Student: The target is an ALF repeat-containing protein from Streptomyces, possibly a single domain of it: MDGDAATITEFIKNGQYQADAAGMRVDIVQTIDSAGPILAEAGRTALATNDPTKFSVFLTDTQHTARTQDERVRAAQLLSSGGTSRGSRE

The starting design is an 89-residue minibinder: SSLKEFLKRFKKAKRKKSIKDIIKLLIAELEKINPEQAEALRKLLKNLEKLAKNPILKEEVVETIKVFGNGFPAFAEAFEFVAEELEKM

A model of the two together, with the target as the first chain:
């Protein structure tokens, strides 16, 4: 019965992986909904891979770095617009 | 059967072009099969009006709806209709 036990384990593991992928995909889309441009692009890049491992890395790690980068850009834009808001670049 | 009742209600909602009614039907059916995925679908589609003004978000929502359709082939026609109508918004 050695092959049967290993085969059943792989089916269970794969089924959980696919279910988690759908939930992670939705979570990434929800993150994009309220994101600045750097975070939104990082989320879209993760989704384009169609790889649930990449979804998990985005949700646990990449999004935080990207969000921080968006906050730094926003802060720099606010400082540079302190009297004239036209013509500024991000 | 439950599927026959769903298809009857889907056709009625489709004639009225009520995407919101079709989404409610889909969420209700998914709740019977996999409550976690029903909640994910609910979160995905909670603010449809925003999609008309946010083409980046709309693109990702439409693609995710197609993924749901692949995972639930009994409801594929309904998911496809929702994806098409969202894309037109």
């Amino acid at each position: 019965m050695d092959g049967d036990a290993a085969t059943i384990t792989e089916f269970i593991k794969n089924g959980q992986y696919q279910a988690d992928a759908a939930g992670m995909r939705v979570d990434i889309v929800q993150t994009i909904d309220s994101a600045g441009p750097i975070l939104a692009e990082a989320g879209r890049t993760a989704l384009a891979t169609n790889d649930p491992t990449k979804f998990s890395v985005f949700l646990t790690d990449t999004q935080h770095t990207a969000r921080t980068q968006d906050e730094r850009v926003r802060a720099a834009q606010l400082l540079s617009s302190g009297g004239t808001s036209r013509g500024s670049r991000e | 059967s439950s599927l026959k009742e769903f298809l009857k209600r889907f056709k009625k909602a489709k004639r009225k072009k009520s995407i919101k009614d079709i989404i409610k039907l889909l969420i209700a059916e998914l709740e019977k099969i996999n409550p976690e995925q029903a909640e994910a679908l609910r979160k995905l589609l909670k603010n449809l009006e925003k999609l008309a003004k946010n083409p980046i978000l709309k693109e990702e929502v439409v693609e995710t709806i197609k993924v749901f359709g692949n995972g639930f082939p009994a409801f594929a026609e309904a998911f496809e209709f929702v994806a098409e109508e969202l894309e037109k918004m």

What is the site like?

Tutor: It is helical, with small residues such as A19, A22 and G23, hydrophobic V26, V29 and L47, and charged R25, D27 and D33. All structures and binding effects here are predictions from modelled interfaces, not measurements. The starting design has no reliable docking position.

Student: Suppose we introduce Q37L, L57G and E60D into the binder. What happens to binding?

Tutor: Predicted binding decreases. Position 37 is in helix 3, and 57 and 60 are in helix 4. Neither version docks convincingly, so contacts offer no explanation.

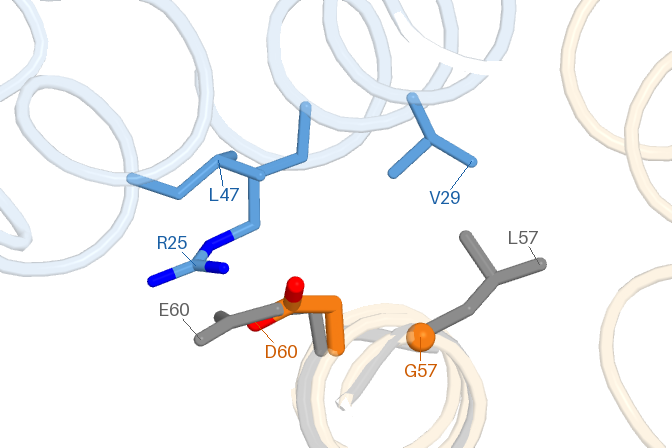
E60D and L57G near target R25, V29 and L47, with the old binder overlaid on the new pose; old side chains are gray, new ones orange and target residues blue. Here and below, any dashes link polar atoms that lie close in one sampled model; a bond that most other predictions lack is treated as absent in the text.

Student: Does I56T with E60R improve binding?

Tutor: No, the prediction worsens. Loop position 56 becomes more polar and 60 reverses charge, still without a dependable pose.

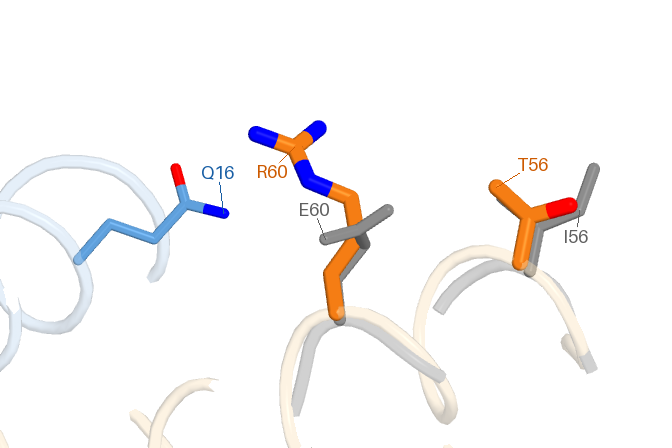
E60R and I56T with target Q16, the old binder overlaid on the new pose.

Student: Do L44R, L57P and E60R do anything to binding?

Tutor: Yes, they weaken it in the model. Two helical leucines give way to a charge and a proline, and the placement remains uncertain.

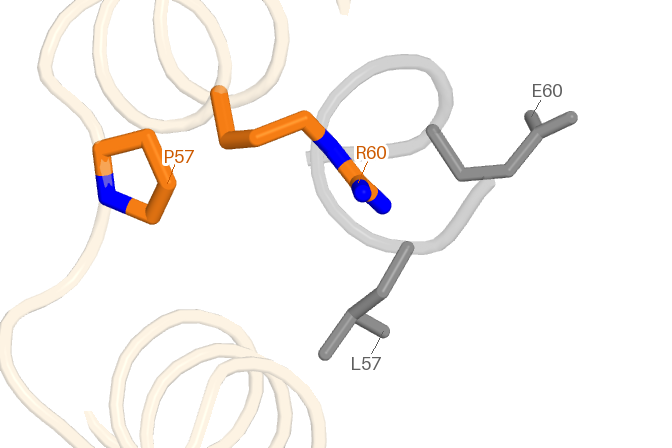
E60R and L57P, the old binder overlaid on the new pose, with no target residue close enough to draw.

Student: What happens with L44A and L57F?

Tutor: Predicted binding falls. One side chain shrinks and the other grows, but no trustworthy interface emerges. The starting design remains the current lead.

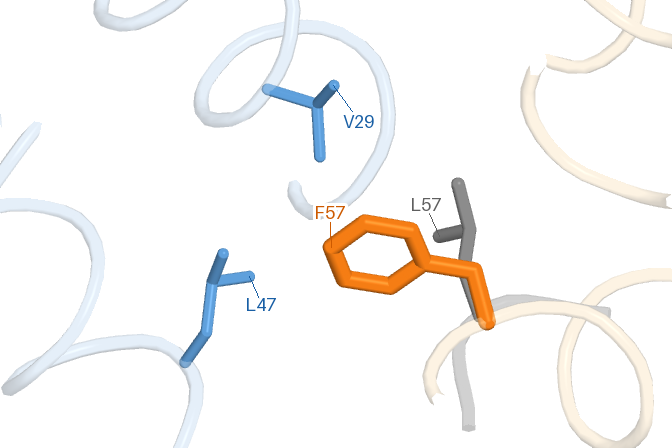
L57F near target V29 and L47, the old binder overlaid on the new pose.

Student: Do A40K and L44F improve binding?

Tutor: Yes, greatly, by prediction, and a definite pose appears. On binder helix 3, K40 lies against target G23 and forms a salt bridge with D27, while F44 rests on target V26. A charge pair beside a hydrophobic contact plausibly anchors the helix, though this step cannot separate their contributions. This becomes the current lead.

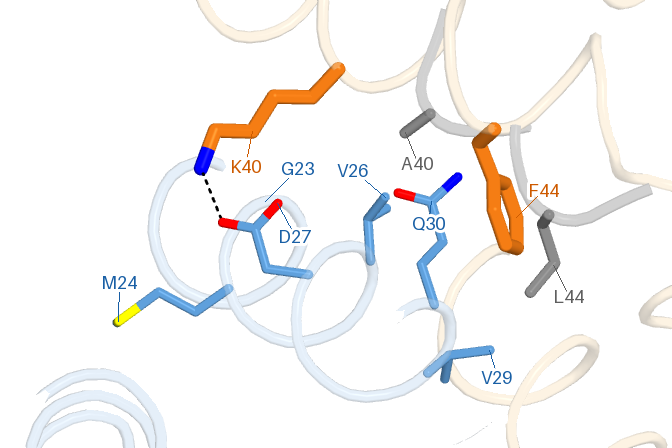
A40K and L44F facing target G23, V26, D27 and V29.

Student: Do Q37N and K40A have any effect?

Tutor: Yes, they sharply weaken predicted binding, and the pose becomes unreliable. In the current lead, Q37 hydrogen-bonds to target D20 and the backbone of A19. Asparagine has less reach, and alanine cannot replace K40's salt bridge, so either could contribute.

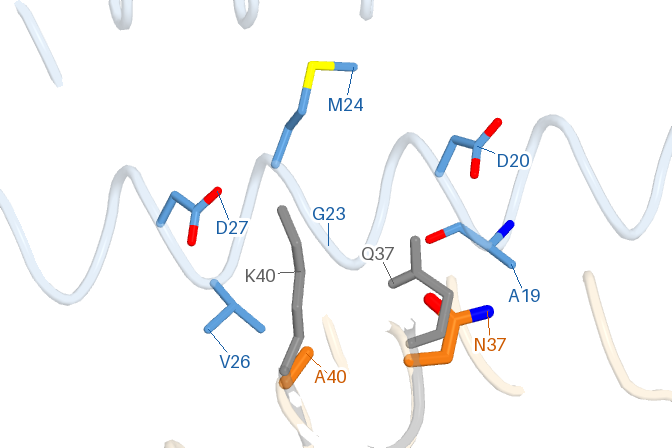
Q37N and K40A near target A19, D20, G23 and D27, the variant overlaid on the earlier pose.

Student: What if we introduce E63Y and P73A?

Tutor: Expected binding drops steeply, with no settled pose. E63 on helix 4 lies against target R25, and loop residue P73 against target F11. Losing an acid beside arginine could hurt, as could losing the proline ring against an aromatic one.

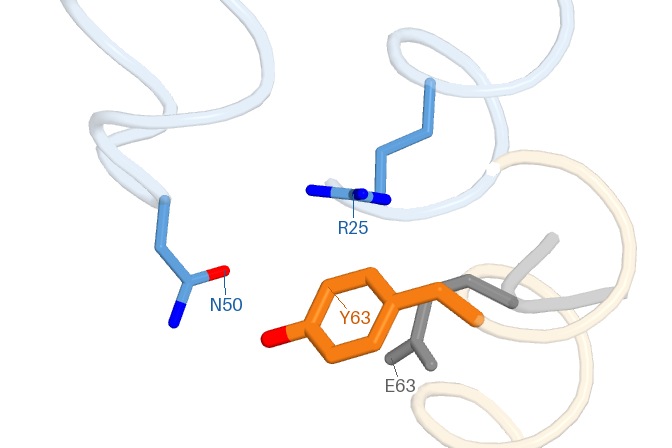
E63Y near target R25 and N50.

Student: Does Q37S with K40Y help?

Tutor: No, it is predicted to be much worse, and docking is again uncertain. Serine shortens position 37, while tyrosine puts an uncharged ring where lysine pairs with target D27.

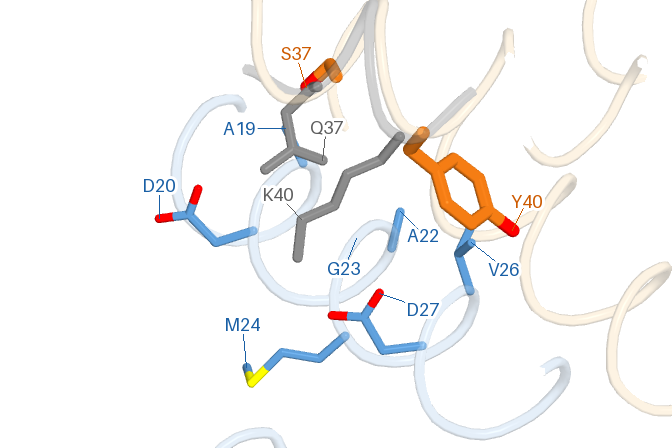
K40Y and Q37S near target A19, D20, G23 and D27, the variant overlaid on the earlier pose.

Student: Do L57F and F68I change anything?

Tutor: Yes, modelled binding weakens greatly and the binder loses its clear placement. On helix 4, L57 meets target I32 and D33, and F68 covers A22 and V26. Both swaps stay hydrophobic, which suggests shape matters at one or both positions.

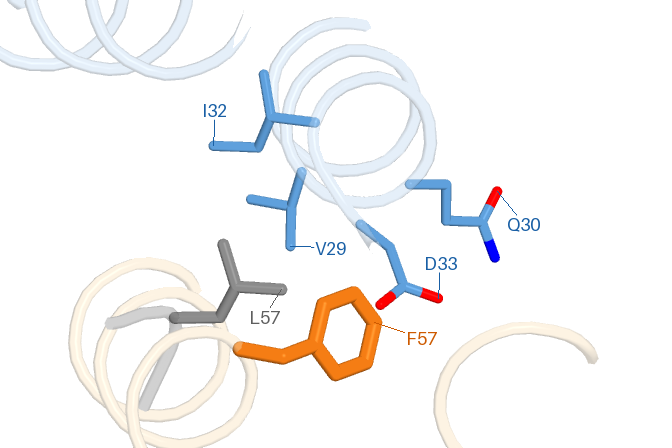
L57F beside target V29, Q30, I32 and D33.

Student: What happens with N34L and E63V?

Tutor: Predicted binding decreases substantially. Loop residue N34 only grazes target A19, whereas leucine contacts both Q16 and A19. But V63 scarcely reaches target R25, binder V67 loses A21 and R25, and Q37 loses its backbone hydrogen bond. Contacts gained here and elsewhere apparently fail to compensate.

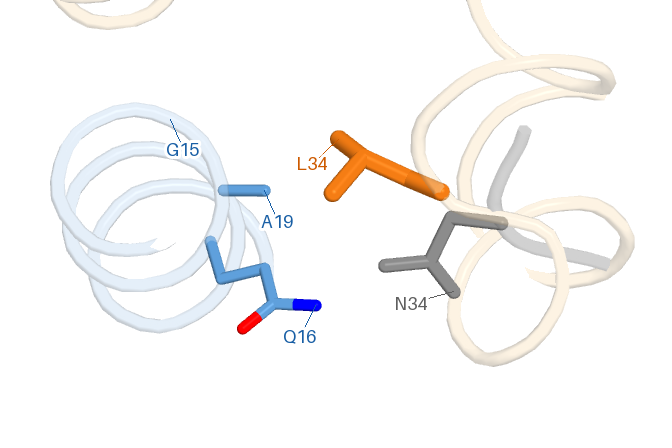
N34L beside target G15, Q16 and A19.

Student: Do the binder swaps D21A and E29P improve binding?

Tutor: No, the prediction is far worse, without a credible pose. Neither helix 2 residue has a lasting target contact in the current lead. Proline may disrupt that helix, but the contacts cannot tell us.

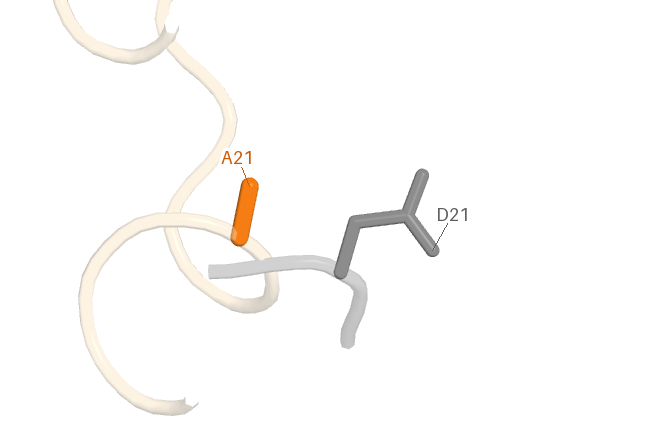
D21A, with no target residue close enough to draw.

Student: Do K50Y and F68L make a difference?

Tutor: Yes, they weaken predicted binding considerably. K50 on binder helix 3 forms a salt bridge with target D33, which tyrosine merely brushes. L68 keeps target A22 but loses V26, although binder L41 picks it up. Lost charge and reduced hydrophobic coverage are both plausible causes.

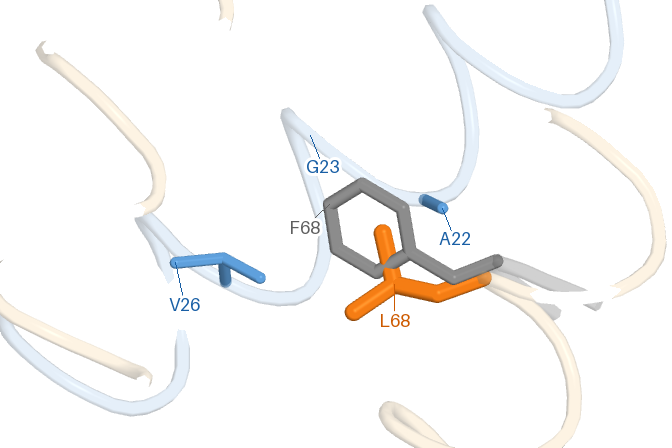
F68L facing target A22, G23 and V26.

Student: Suppose we introduce K17G, K50R and N70K. What happens?

Tutor: Predicted binding increases. Loop position 17 has no steady contact either way, R50 preserves the bridge to target D33, and K70 on helix 4 touches Q18 as asparagine does. Elsewhere, K40 gains packing against target V26 and D27, and F44 reaches V29, while Q37 loses its hydrogen bonds. Helix 3 may sit more snugly, but no single swap can be credited. All three enter the current lead.

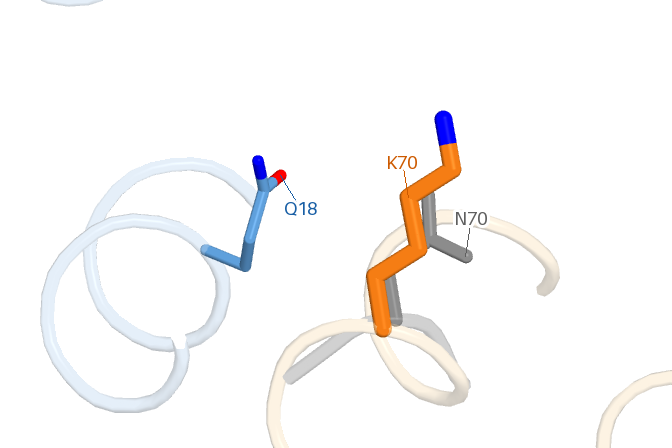
N70K beside target Q18.

Student: Do K40R and F72L improve on that?

Tutor: No, computed binding is much worse. R40 keeps the bridge to target D27 but loses packing against V26 and D27. In the loop, F72 rests on target A19, whereas leucine only skims F11. Keeping the charge is not enough to protect this pair.

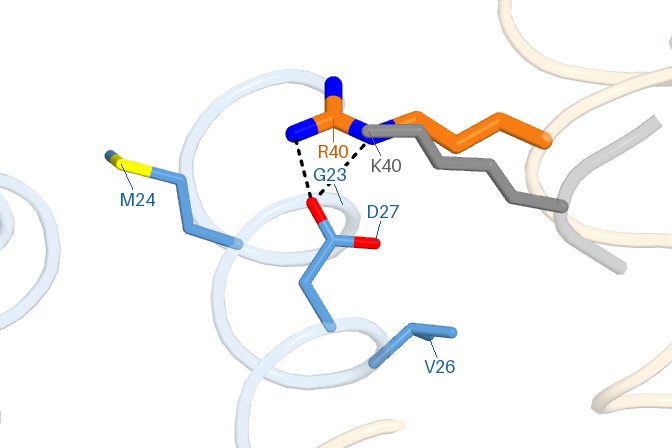
K40R facing target G23, M24, V26 and D27.

Student: Do R50Q and F68I affect binding?

Tutor: Yes, they greatly weaken it in the model, leaving no firm pose. Glutamine cannot form a salt bridge with target D33, and isoleucine lacks the broad ring that spans A22 and V26. Their separate effects are unknown.

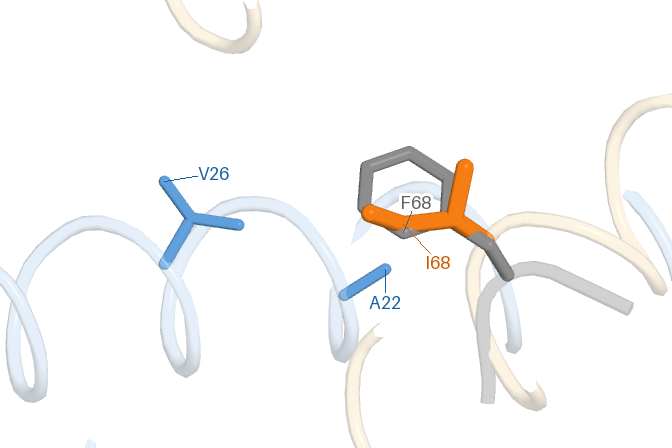
F68I near target A22 and V26.

Student: What happens with Q37S and E60P?

Tutor: Predicted binding increases, and both swaps join the current lead. S37 has only a faint contact with target A19, where glutamine fits against it. P60 keeps target L47 but gives up glutamate's salt bridge to R25. These losses do not explain the gain. Since Q37S is acceptable here, K40Y looks the likelier problem in their earlier pairing, though the background differs.

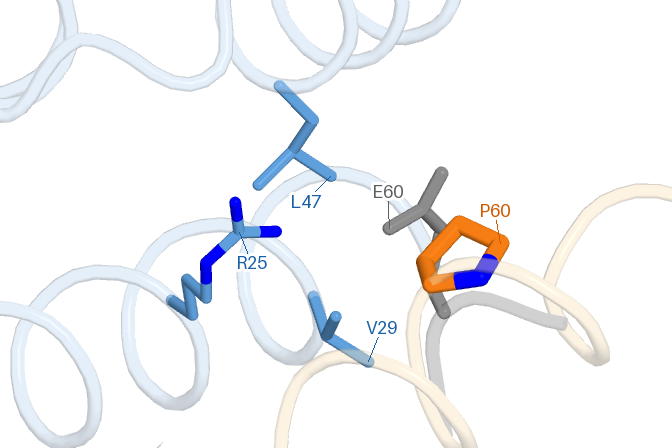
E60P near target R25, V29 and L47.

Student: Do N34I and V67Q improve binding?

Tutor: No, the prediction is far worse. I34 makes fuller contact with target A19, but the binder moves. V67 on helix 4 nestles among target Q18, A21, A22 and R25, whereas glutamine touches R25 and target N50. Binder L51 also loses V29 and D33, suggesting a poorer fit overall despite some new contacts.

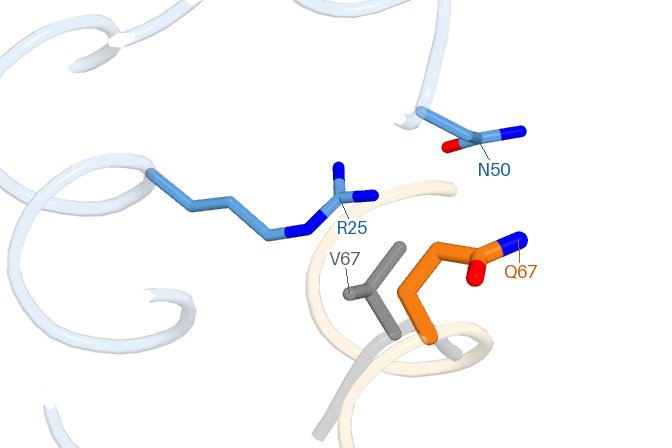
V67Q with target R25 and N50, the old binder overlaid on the new pose.

Student: Does V67Q with P73K do anything?

Tutor: Yes, expected binding weakens sharply, and the binder again shifts. Q67 retains only target R25, K73 loses proline's contact with F11, and K70 leaves Q18. That end of the interface seems to loosen.

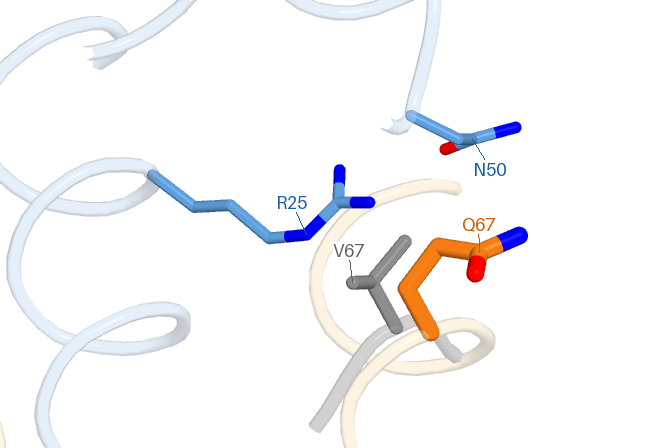
V67Q near target R25 and N50, the old binder overlaid on the new pose.

Student: And if we introduce P60E with V67Q?

Tutor: Predicted binding stays about the same, so the current lead stands. E60 restores the salt bridge to target R25 and keeps L47. Here Q67 hydrogen-bonds to target Q18 and R25 while lying against A21 and A22. Glutamine can therefore fit, perhaps when E60 helps position R25.

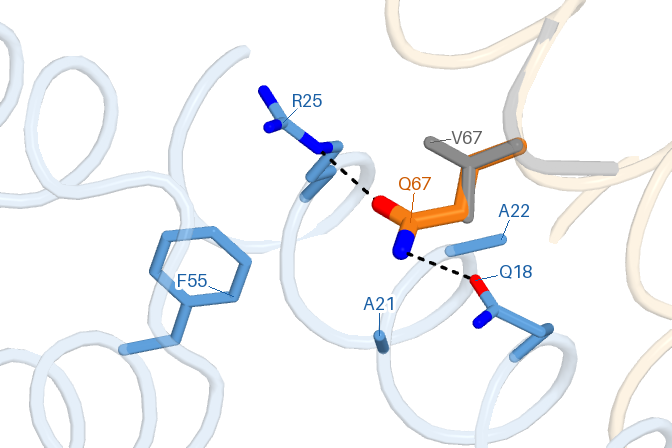
V67Q among target Q18, A21, A22 and R25.

Student: Which design is best overall?

Tutor: The one carrying K17G, Q37S, A40K, L44F, K50R, E60P and N70K. It has a confidently modelled interface and far better predicted binding than the start: SSLKEFLKRFKKAKRKGSIKDIIKLLIAELEKINPESAEKLRKFLKNLERLAKNPILKEPVVETIKVFGKGFPAFAEAFEFVAEELEKM

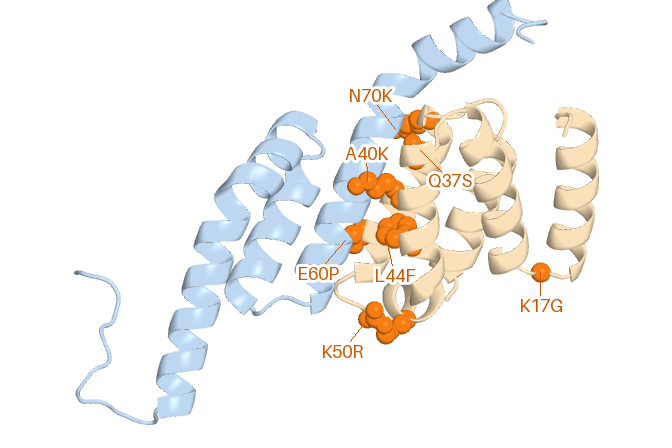
The final complex, with the target pale blue, the binder pale orange and side chains that differ from the start as orange spheres.

Student: So what does this target want from a binder?

Tutor: The predictions favor two helices with a hydrophobic centre and positive charges facing the target's aspartates. On binder helix 3, that means lysine at 40 for target D27, lysine or arginine at 50 for D33, and F44 and L51 over the V26 and V29 patch.

On helix 4, they favor L57 against target I32, T64 against R25, K70 against Q18, and an aromatic F68 across A22 and V26. Compact V67 suits the surface around target A21 and A22, while glutamine holds up there only alongside E60. Proline and glutamate at 60 both reach target L47. In the loops, binder I56, F72 and P73 offer nonpolar surfaces to target R44, A19 and F11, respectively.

The predictions disfavor combinations that remove the positive charge at 40 or 50, replace E63 or P73, shrink F68 or F72, or put proline in helix 2. Because swaps always come in groups, these preferences remain inferences about the individual positions.